User: A tyrosine on a helix near the C-terminus stands out in the site on my target, a cyanobacterial HigB family toxin from a type II toxin-antitoxin system.

The target sequence is: MHLITRPRLLEDAEGFPKDIQKEVRAWCSVVKKAEWQCLDDIRSTYSRSVDKVGNFLVFNIKTCRLIVGFNYESQTLYYKYFLTHDEYDQEEWKNDPYFKKVEKE

My starting minibinder, 89 residues long, is: MEELLRELRKLVEEFLDEEDAEFFMNFQKRKFKEFEQKMQQNKGNKKMRKKILEDFAEELENNLILAFTPPFKEQEKKFAKFVKKVRSL

Predicted structure:
Amino acid sequence: MHLITRPRLLEDAEGFPKDIQKEVRAWCSVVKKAEWQCLDDIRSTYSRSVDKVGNFLVFNIKTCRLIVGFNYESQTLYYKYFLTHDEYDQEEWKNDPYFKKVEKE
Amino acid sequence: MEELLRELRKLVEEFLDEEDAEFFMNFQKRKFKEFEQKMQQNKGNKKMRKKILEDFAEELENNLILAFTPPFKEQEKKFAKFVKKVRSL
């Protein structure tokens, strides 16, 4: 699948410990090779480390959370947020226009 | 439609690099072509043409919102203006 945008995710990850940065790079490599068509396909690789929350996918990257939008028809993942566990639990990311748009429709 | 696609590409290139913009635009070009074909096939059917336009504009808006990066509020405003232009077709 194609990630929009890999450079922005890698730049944001620079503010995190080296082991987390390595996991982000590993995730990007898996995504680049993947041709996922549904959540079950993703769970074949990530099992319980991925979940769907509204119209977003949330990946566990060690103690952090990687939040992405998705479009299987275009084979695209959209990097939205990379958050600490505490930032994720505050739920400020749920104010995203795309998350709110789908909830209100 | 070629003018709308050129305008859309310029808007998307403000926050995506050339590779990502090309990938996004290749999908949108296909969707624009499908839209034109559906509109041509439904000449004289006002209800169907309105539904085709609404579905196309909504899909375009969703793809733009998905690609939107929060620091680019001016781009969000420009995207909404572009989608409004599409809805007036």

How do they fit together?

Advisor: That tyrosine is target Tyr98, and the binder's third helix lies against it and target Tyr78. The binder's second helix runs past target His2, Ile4 and Glu73. All structures and outcomes here are computed from a structural model, so they are plausible predictions that no measurement has confirmed. Each mutant carries swaps in the binder and is compared with the parent, the best design up to that point.

User: Would alanine in place of Asp20, with tryptophan in place of Asn62, be a predicted gain or loss for binding?

Advisor: A predicted loss. In helix 2, Asp20 hydrogen-bonds to target His2, which alanine's methyl group cannot do. In helix 3, Trp62 keeps the contact with target Tyr98 and adds target Lys101, but binder Ile65 comes away from that tyrosine. Either swap could be responsible.

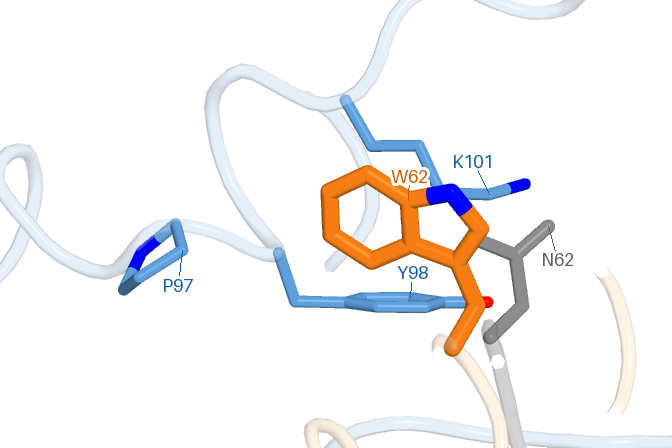
Tryptophan (orange) in place of binder Asn62 (gray), with target Pro97, Tyr98 and Lys101 in blue. These views use one predicted model apiece and draw its polar contacts as dashes; the discussion ignores those that don't recur across predictions.

User: Should tyrosine in place of Asp20 be considered a predicted gain-of-binding mutant?

Advisor: No, it is predicted to lose binding. The ring rests on target Thr5 and Pro7, giving up aspartate's contacts with target His2 and Ile4. New packing here and elsewhere apparently fails to make up for the hydrogen bond.

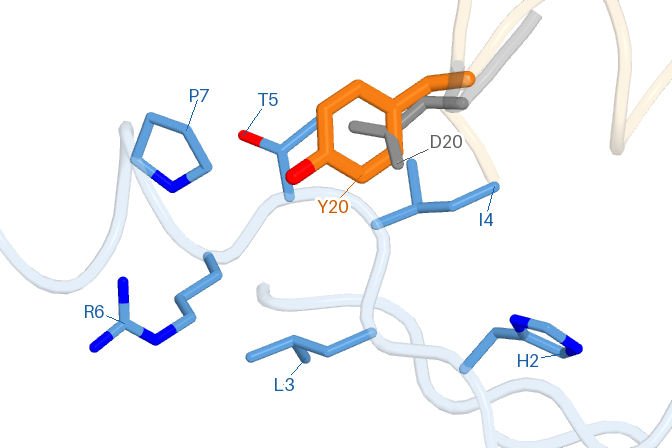
Tyrosine in place of Asp20, with target His2, Ile4, Thr5 and Pro7.

User: Comment on whether tryptophan in place of Glu58, with leucine in place of Ile65, favours modelled binding.

Advisor: It favours binding in the model, and this mutant becomes the parent. Glu58 sits near the like-charged target Glu105, whereas tryptophan removes that likely repulsion and lies against target Lys101. Further along helix 3, Leu65 keeps the backbone hydrogen bond to target Lys80 and extends its packing from target Tyr98 to Pro97. The two contributions cannot be separated here.

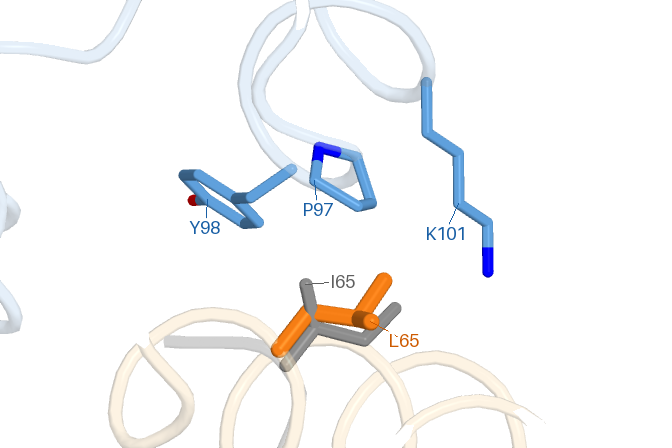
Leucine in place of Ile65, with target Pro97, Tyr98 and Lys101.

User: Does leucine in place of Phe27, with methionine in place of Glu59, weaken predicted binding?

Advisor: Yes, it is predicted to. Phe27 in helix 2 covers target Glu73 and Ser74, while the smaller leucine reaches only the serine. Met59 removes a negative charge near target Glu73 but finds no lasting contact, and binder Asn63 loses its hydrogen bond to target Asn71. These losses may outweigh the reduced repulsion.

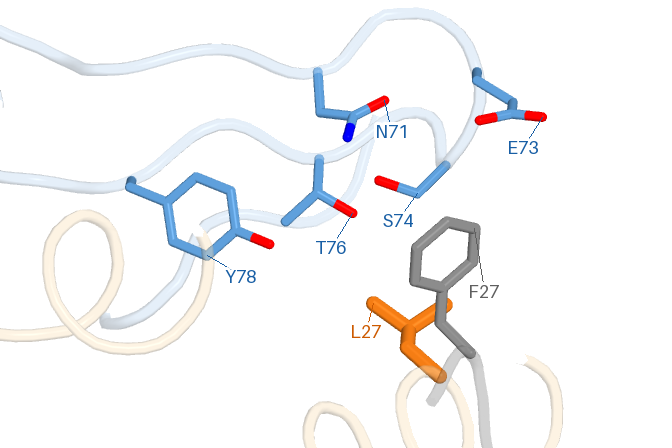
Leucine in place of Phe27, with target Asn71, Glu73 and Ser74.

User: Would glutamate in place of Pro71 be a gain or a loss for computed binding?

Advisor: Neither one, as computed, so the parent stays. Neither residue holds a contact with the target from this loop position.

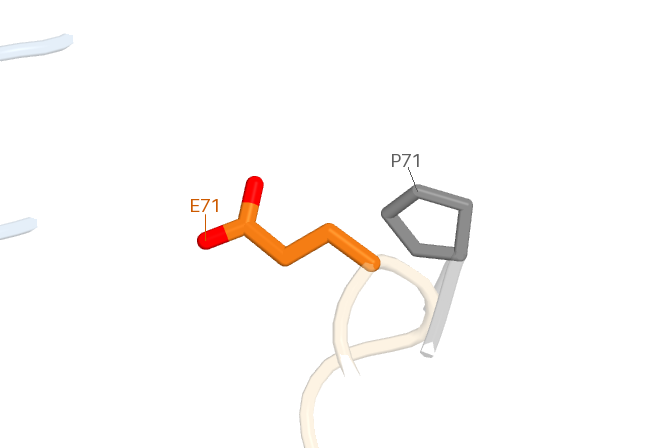
Glutamate in place of Pro71, with no target residue near enough to draw.

User: Should tyrosine in place of Phe24 be expected to gain binding?

Advisor: No, the predicted effect is neutral. Phe24 in helix 2 only grazes target Ile4, and tyrosine merely brushes target Ile4 and Tyr78, with no hydrogen bond to the target from its hydroxyl.

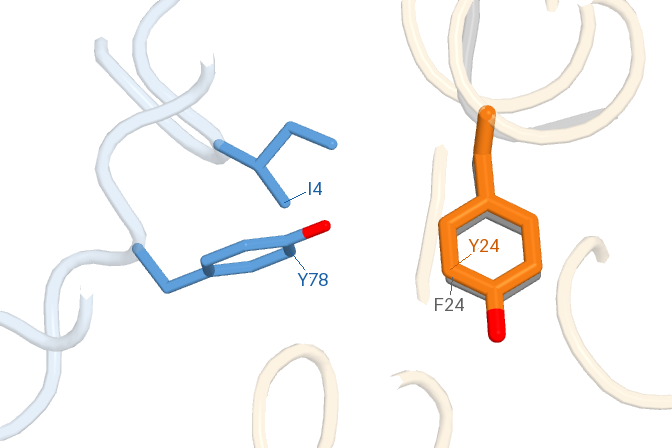
Tyrosine in place of Phe24, with target Ile4 and Tyr78.

User: Comment on whether glutamate in place of Asp17, with tyrosine in place of Asn62, favours predicted binding.

Advisor: It disfavours predicted binding. Loop residue 17 loses a faint contact with target Pro7, yet Tyr62 adds a hydrogen bond to target Tyr98 and packing against target Lys101. The contacts do not explain the decline.

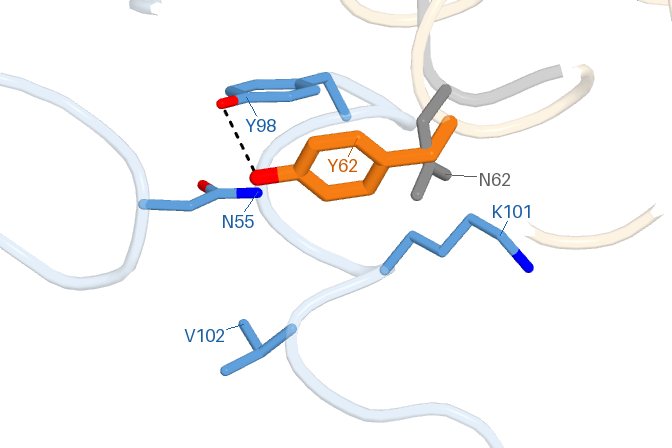
Tyrosine in place of Asn62, with target Tyr98, Lys101 and Val102.

User: Does arginine in place of Asp20, with serine in place of Glu61, weaken modelled binding?

Advisor: Yes, severely, and the model cannot place the binder reliably. In the parent, Asp20 hydrogen-bonds to target His2 and Glu61 forms a salt bridge with target Lys101. Removing both carboxylates plausibly loosens helices 2 and 3 at once.

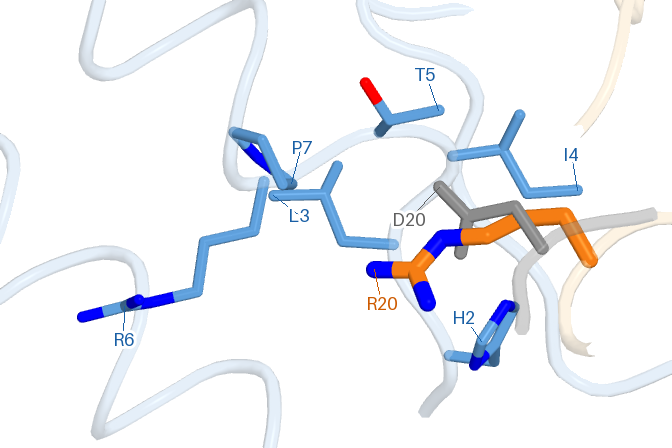
Arginine in place of Asp20, with target His2, Ile4 and Arg6.

User: Would serine in place of Trp58, with valine in place of Phe68, be a predicted gain or loss?

Advisor: Neither one in the prediction, so the parent stands. Serine gives up most of tryptophan's contact with target Lys101. In the loop, Val68 keeps the backbone hydrogen bond to target Lys80, and binder Thr69 now meets target Tyr79. Either the tryptophan is dispensable or the loop change compensates.

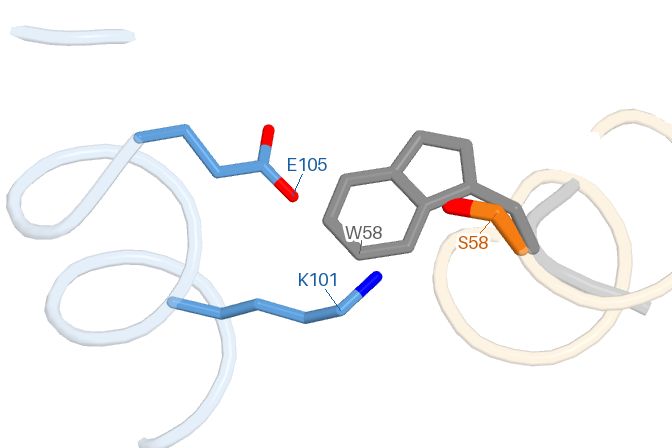
Serine in place of Trp58, with target Lys101 and Glu105.

User: Should histidine in place of Phe23, with isoleucine in place of Phe68, count as a predicted gain of binding?

Advisor: Yes, it is predicted to gain binding, and both swaps join the parent. In helix 2, His23 still rests against target His2 but turns plain packing on target Thr76 into a hydrogen bond. Ile68 preserves the backbone bond to target Lys80. A polar ring seems well suited to the threonine hydroxyl, though isoleucine may contribute too.

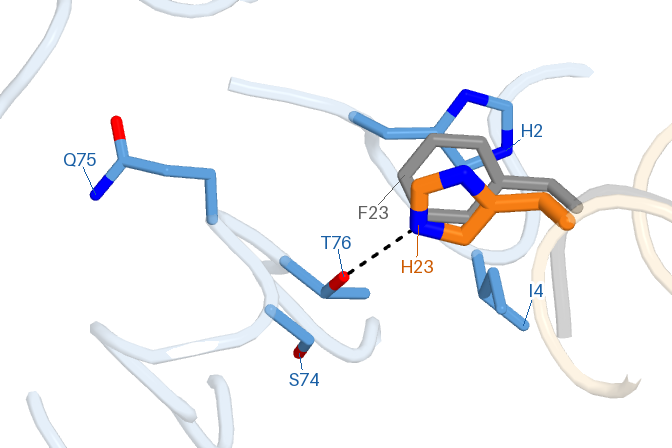
Histidine in place of Phe23, with target His2 and Thr76.

User: Comment on whether leucine in place of His23, with tryptophan in place of Leu66, favours computed binding.

Advisor: It strongly disfavours computed binding. Leu23 cannot hydrogen-bond to target Thr76. Trp66 meets target Gly69, Tyr78 and Tyr98 just as leucine does, but binder Trp58, Asn62 and Asn63 all lose contacts, suggesting that its bulk displaces helix 3. Both swaps may hurt.

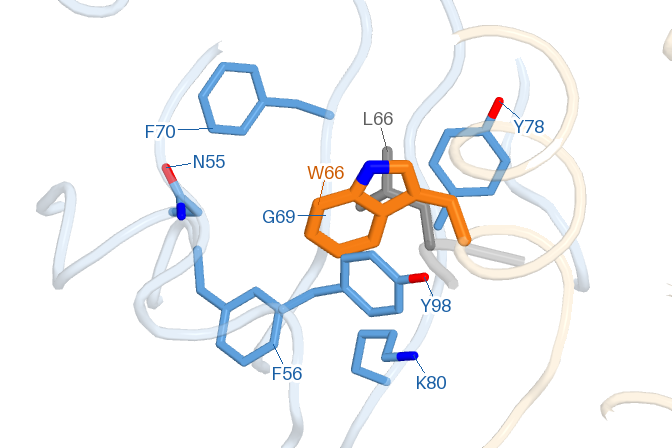
Tryptophan in place of Leu66, with target Gly69, Tyr78 and Tyr98.

User: Does phenylalanine in place of Leu66, on its own, weaken predicted binding?

Advisor: Yes, the predicted loss is large. The ring keeps target Gly69 and Tyr78 but trades target Tyr98 for Phe56, while binder Trp58, Glu61 and Leu65 shed contacts. This pocket appears sized for leucine, with an aromatic ring unsettling the rest of the helix.

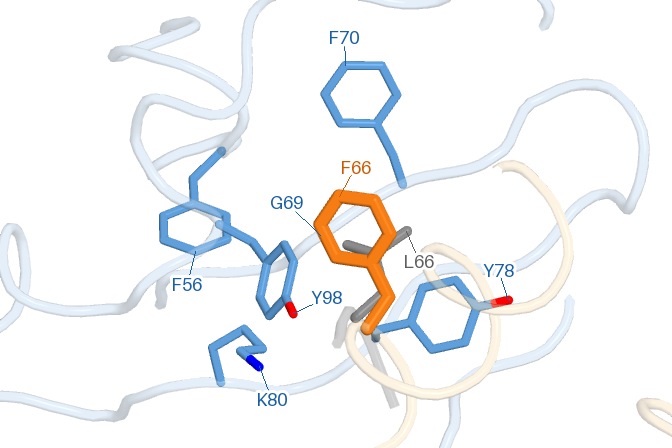
Phenylalanine in place of Leu66, with target Phe56, Gly69, Tyr78 and Tyr98.

User: Would glutamine in place of Phe72 be a gain or a loss for modelled binding?

Advisor: A modelled gain, making this the new parent. Neither side chain holds on to the target from this loop position, so the effect is probably indirect. Binder Arg30 gains a salt bridge with target Glu73, binder Glu19 meets target His2, and binder Trp58 reaches target Glu105, although binder Thr69 loses its hydrogen bond to target Arg8.

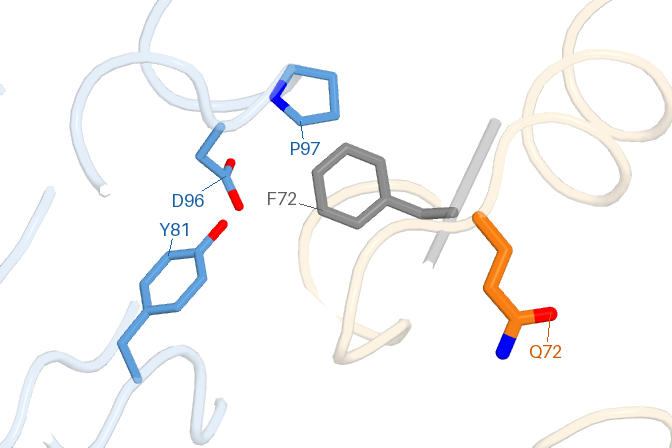
Glutamine in place of Phe72, with target Tyr81, Asp96 and Pro97.

User: Should phenylalanine in place of Leu65 be considered a predicted gain-of-binding mutant?

Advisor: No, predicted binding falls sharply. Leucine nestles against target Pro97 and Tyr98 while its backbone bonds to target Lys80. Phenylalanine loses that bond and only skims the surface, probably because the rigid ring cannot settle as closely.

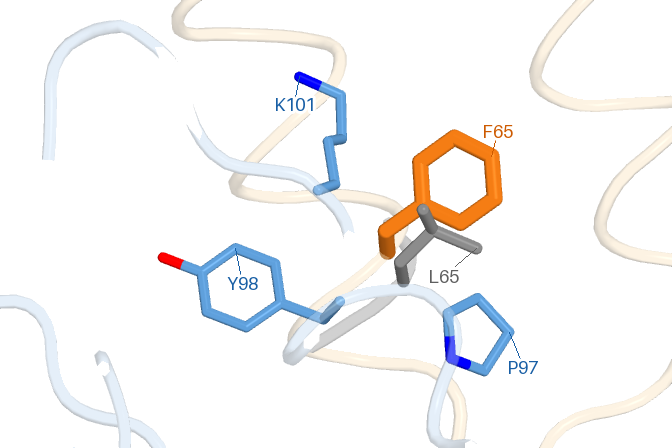
Phenylalanine in place of Leu65, with target Pro97 and Tyr98.

User: Comment on whether phenylalanine in place of His23, with lysine in place of Glu76, favours modelled binding.

Advisor: It disfavours modelled binding. Restoring phenylalanine removes the hydrogen bond to target Thr76, which fits a role for histidine. However, the charge reversal in helix 4 could also matter, even though binder Lys76 still touches target Pro97.

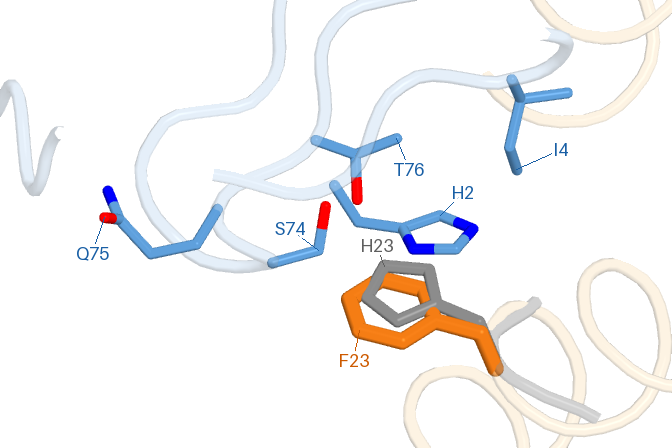
Phenylalanine in place of His23, with target His2 and Thr76.

User: Does isoleucine in place of Leu65, with asparagine in place of Glu76, weaken computed binding?

Advisor: Yes, as computed it does. Ile65 keeps leucine's contacts and adds target Lys101, but binder Trp58 loses its backbone hydrogen bond to that lysine. The shorter Asn76 hardly reaches target Pro97. Either isoleucine's branching near the backbone or asparagine's limited reach could be the cause.

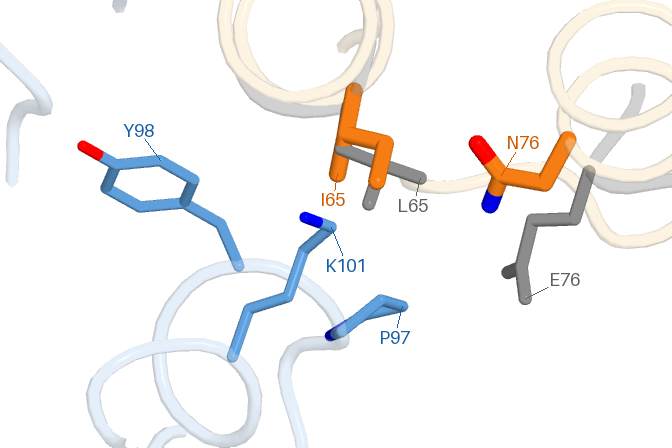
Isoleucine in place of Leu65 and asparagine in place of Glu76, with target Pro97, Tyr98 and Lys101.

User: Would alanine in place of Leu16, with aspartate in place of Leu66, be a predicted gain or loss?

Advisor: A large predicted loss, with no dependable bound arrangement. Leu16, in a loop, only brushes target Ile4, whereas Leu66 sits among target Gly69, Tyr78 and Tyr98. The cost of burying a charge there is the likelier cause, although the pair does not isolate it.

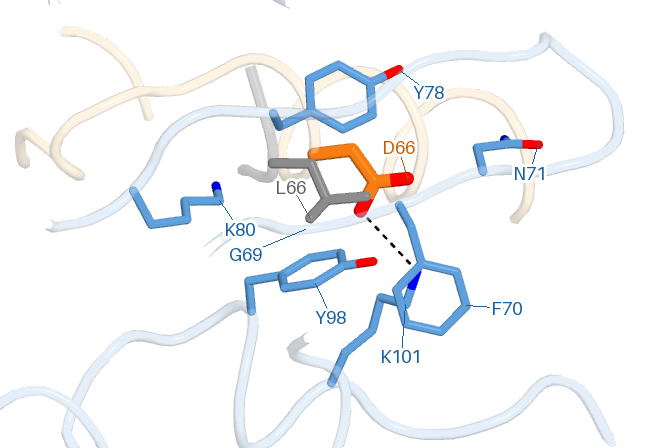
Aspartate in place of Leu66, with target Gly69, Tyr78 and Tyr98.

User: Should methionine in place of Leu65 be expected to gain binding?

Advisor: No, it is expected to lose binding. Like isoleucine, methionine retains leucine's contacts and adds target Lys101, while binder Trp58 loses its backbone bond there and binder Arg30 loses its salt bridge. Shape seems to matter here beyond hydrophobicity alone.

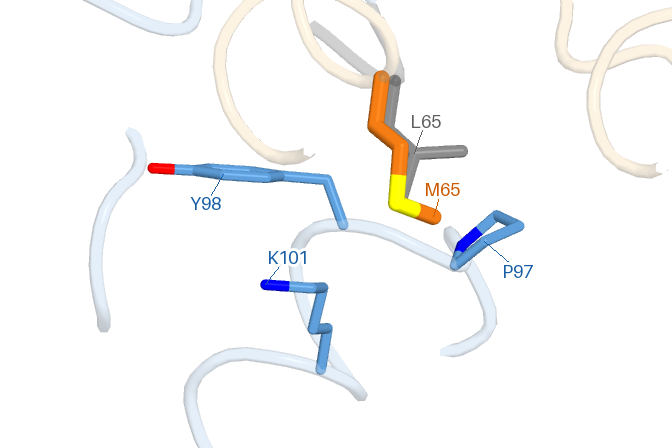
Methionine in place of Leu65, with target Pro97, Tyr98 and Lys101.

User: Comment on whether glycine in place of Glu3, with glutamate in place of Pro70, favours or disfavours predicted binding.

Advisor: It is predicted to do neither, and the parent stays. Position 3 in helix 1 makes no lasting target contact either way. Glu70 turns a glancing touch on target Arg8 into a salt bridge, but binder Pro71 leaves target Tyr81. That loss, or glycine's poor helix-forming tendency, may cancel any benefit.

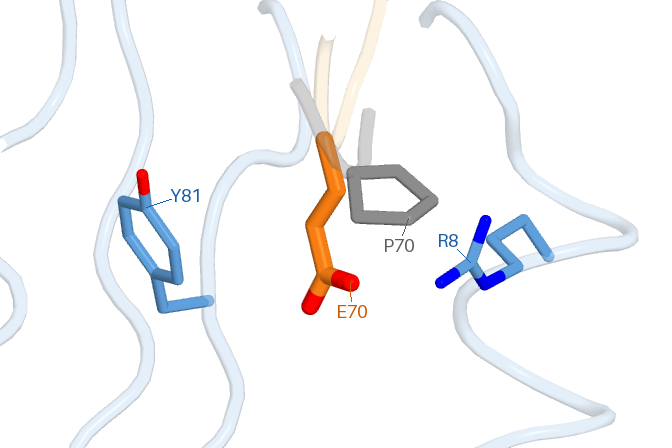
Glutamate in place of Pro70, with target Arg8 and Tyr81.

User: Which design comes out best overall?

Advisor: It is the parent carrying His23, Trp58, Leu65, Ile68 and Gln72, which is predicted to be far better than the start and has a confidently modelled interface.

Its sequence is: MEELLRELRKLVEEFLDEEDAEHFMNFQKRKFKEFEQKMQQNKGNKKMRKKILEDFAWELENNLLLAITPPQKEQEKKFAKFVKKVRSL

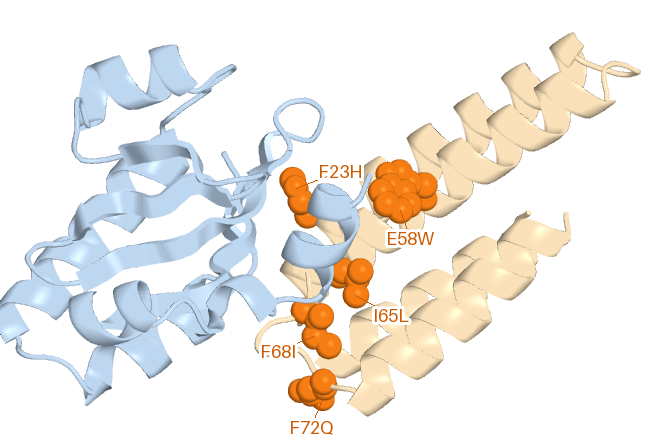
The final complex, with the target pale blue, the binder pale orange and side chains that differ from the start as orange spheres.

User: What does this target want from a binder?

Advisor: The predictions most clearly favour leucines at binder positions 65 and 66, the first against target Pro97 and Tyr98, the second among target Gly69, Tyr78 and Tyr98. Backbone hydrogen bonds from binder residues 65 and 68 to target Lys80 flank this core, and the latter persists with phenylalanine, valine or isoleucine.

Around the core, they favour Asp20 bonding to target His2, and glutamine over phenylalanine at loop position 72. Paired swaps give more tentative support to histidine at 23 for target Thr76, an aromatic ring at 27, a small polar asparagine at 62, and glutamates at 61 and 76. An uncharged residue at 58 may help beside target Glu105, though it may not need to be tryptophan.

Above all, the predictions argue against aromatic bulk at 65 or 66, and probably against a charge at 66. They also disfavour methionine at 65 and every mutant that gives up Asp20. Extra contacts alone do not ensure better predicted binding, and the preferred side chains appear to be those that fit without disturbing their neighbours.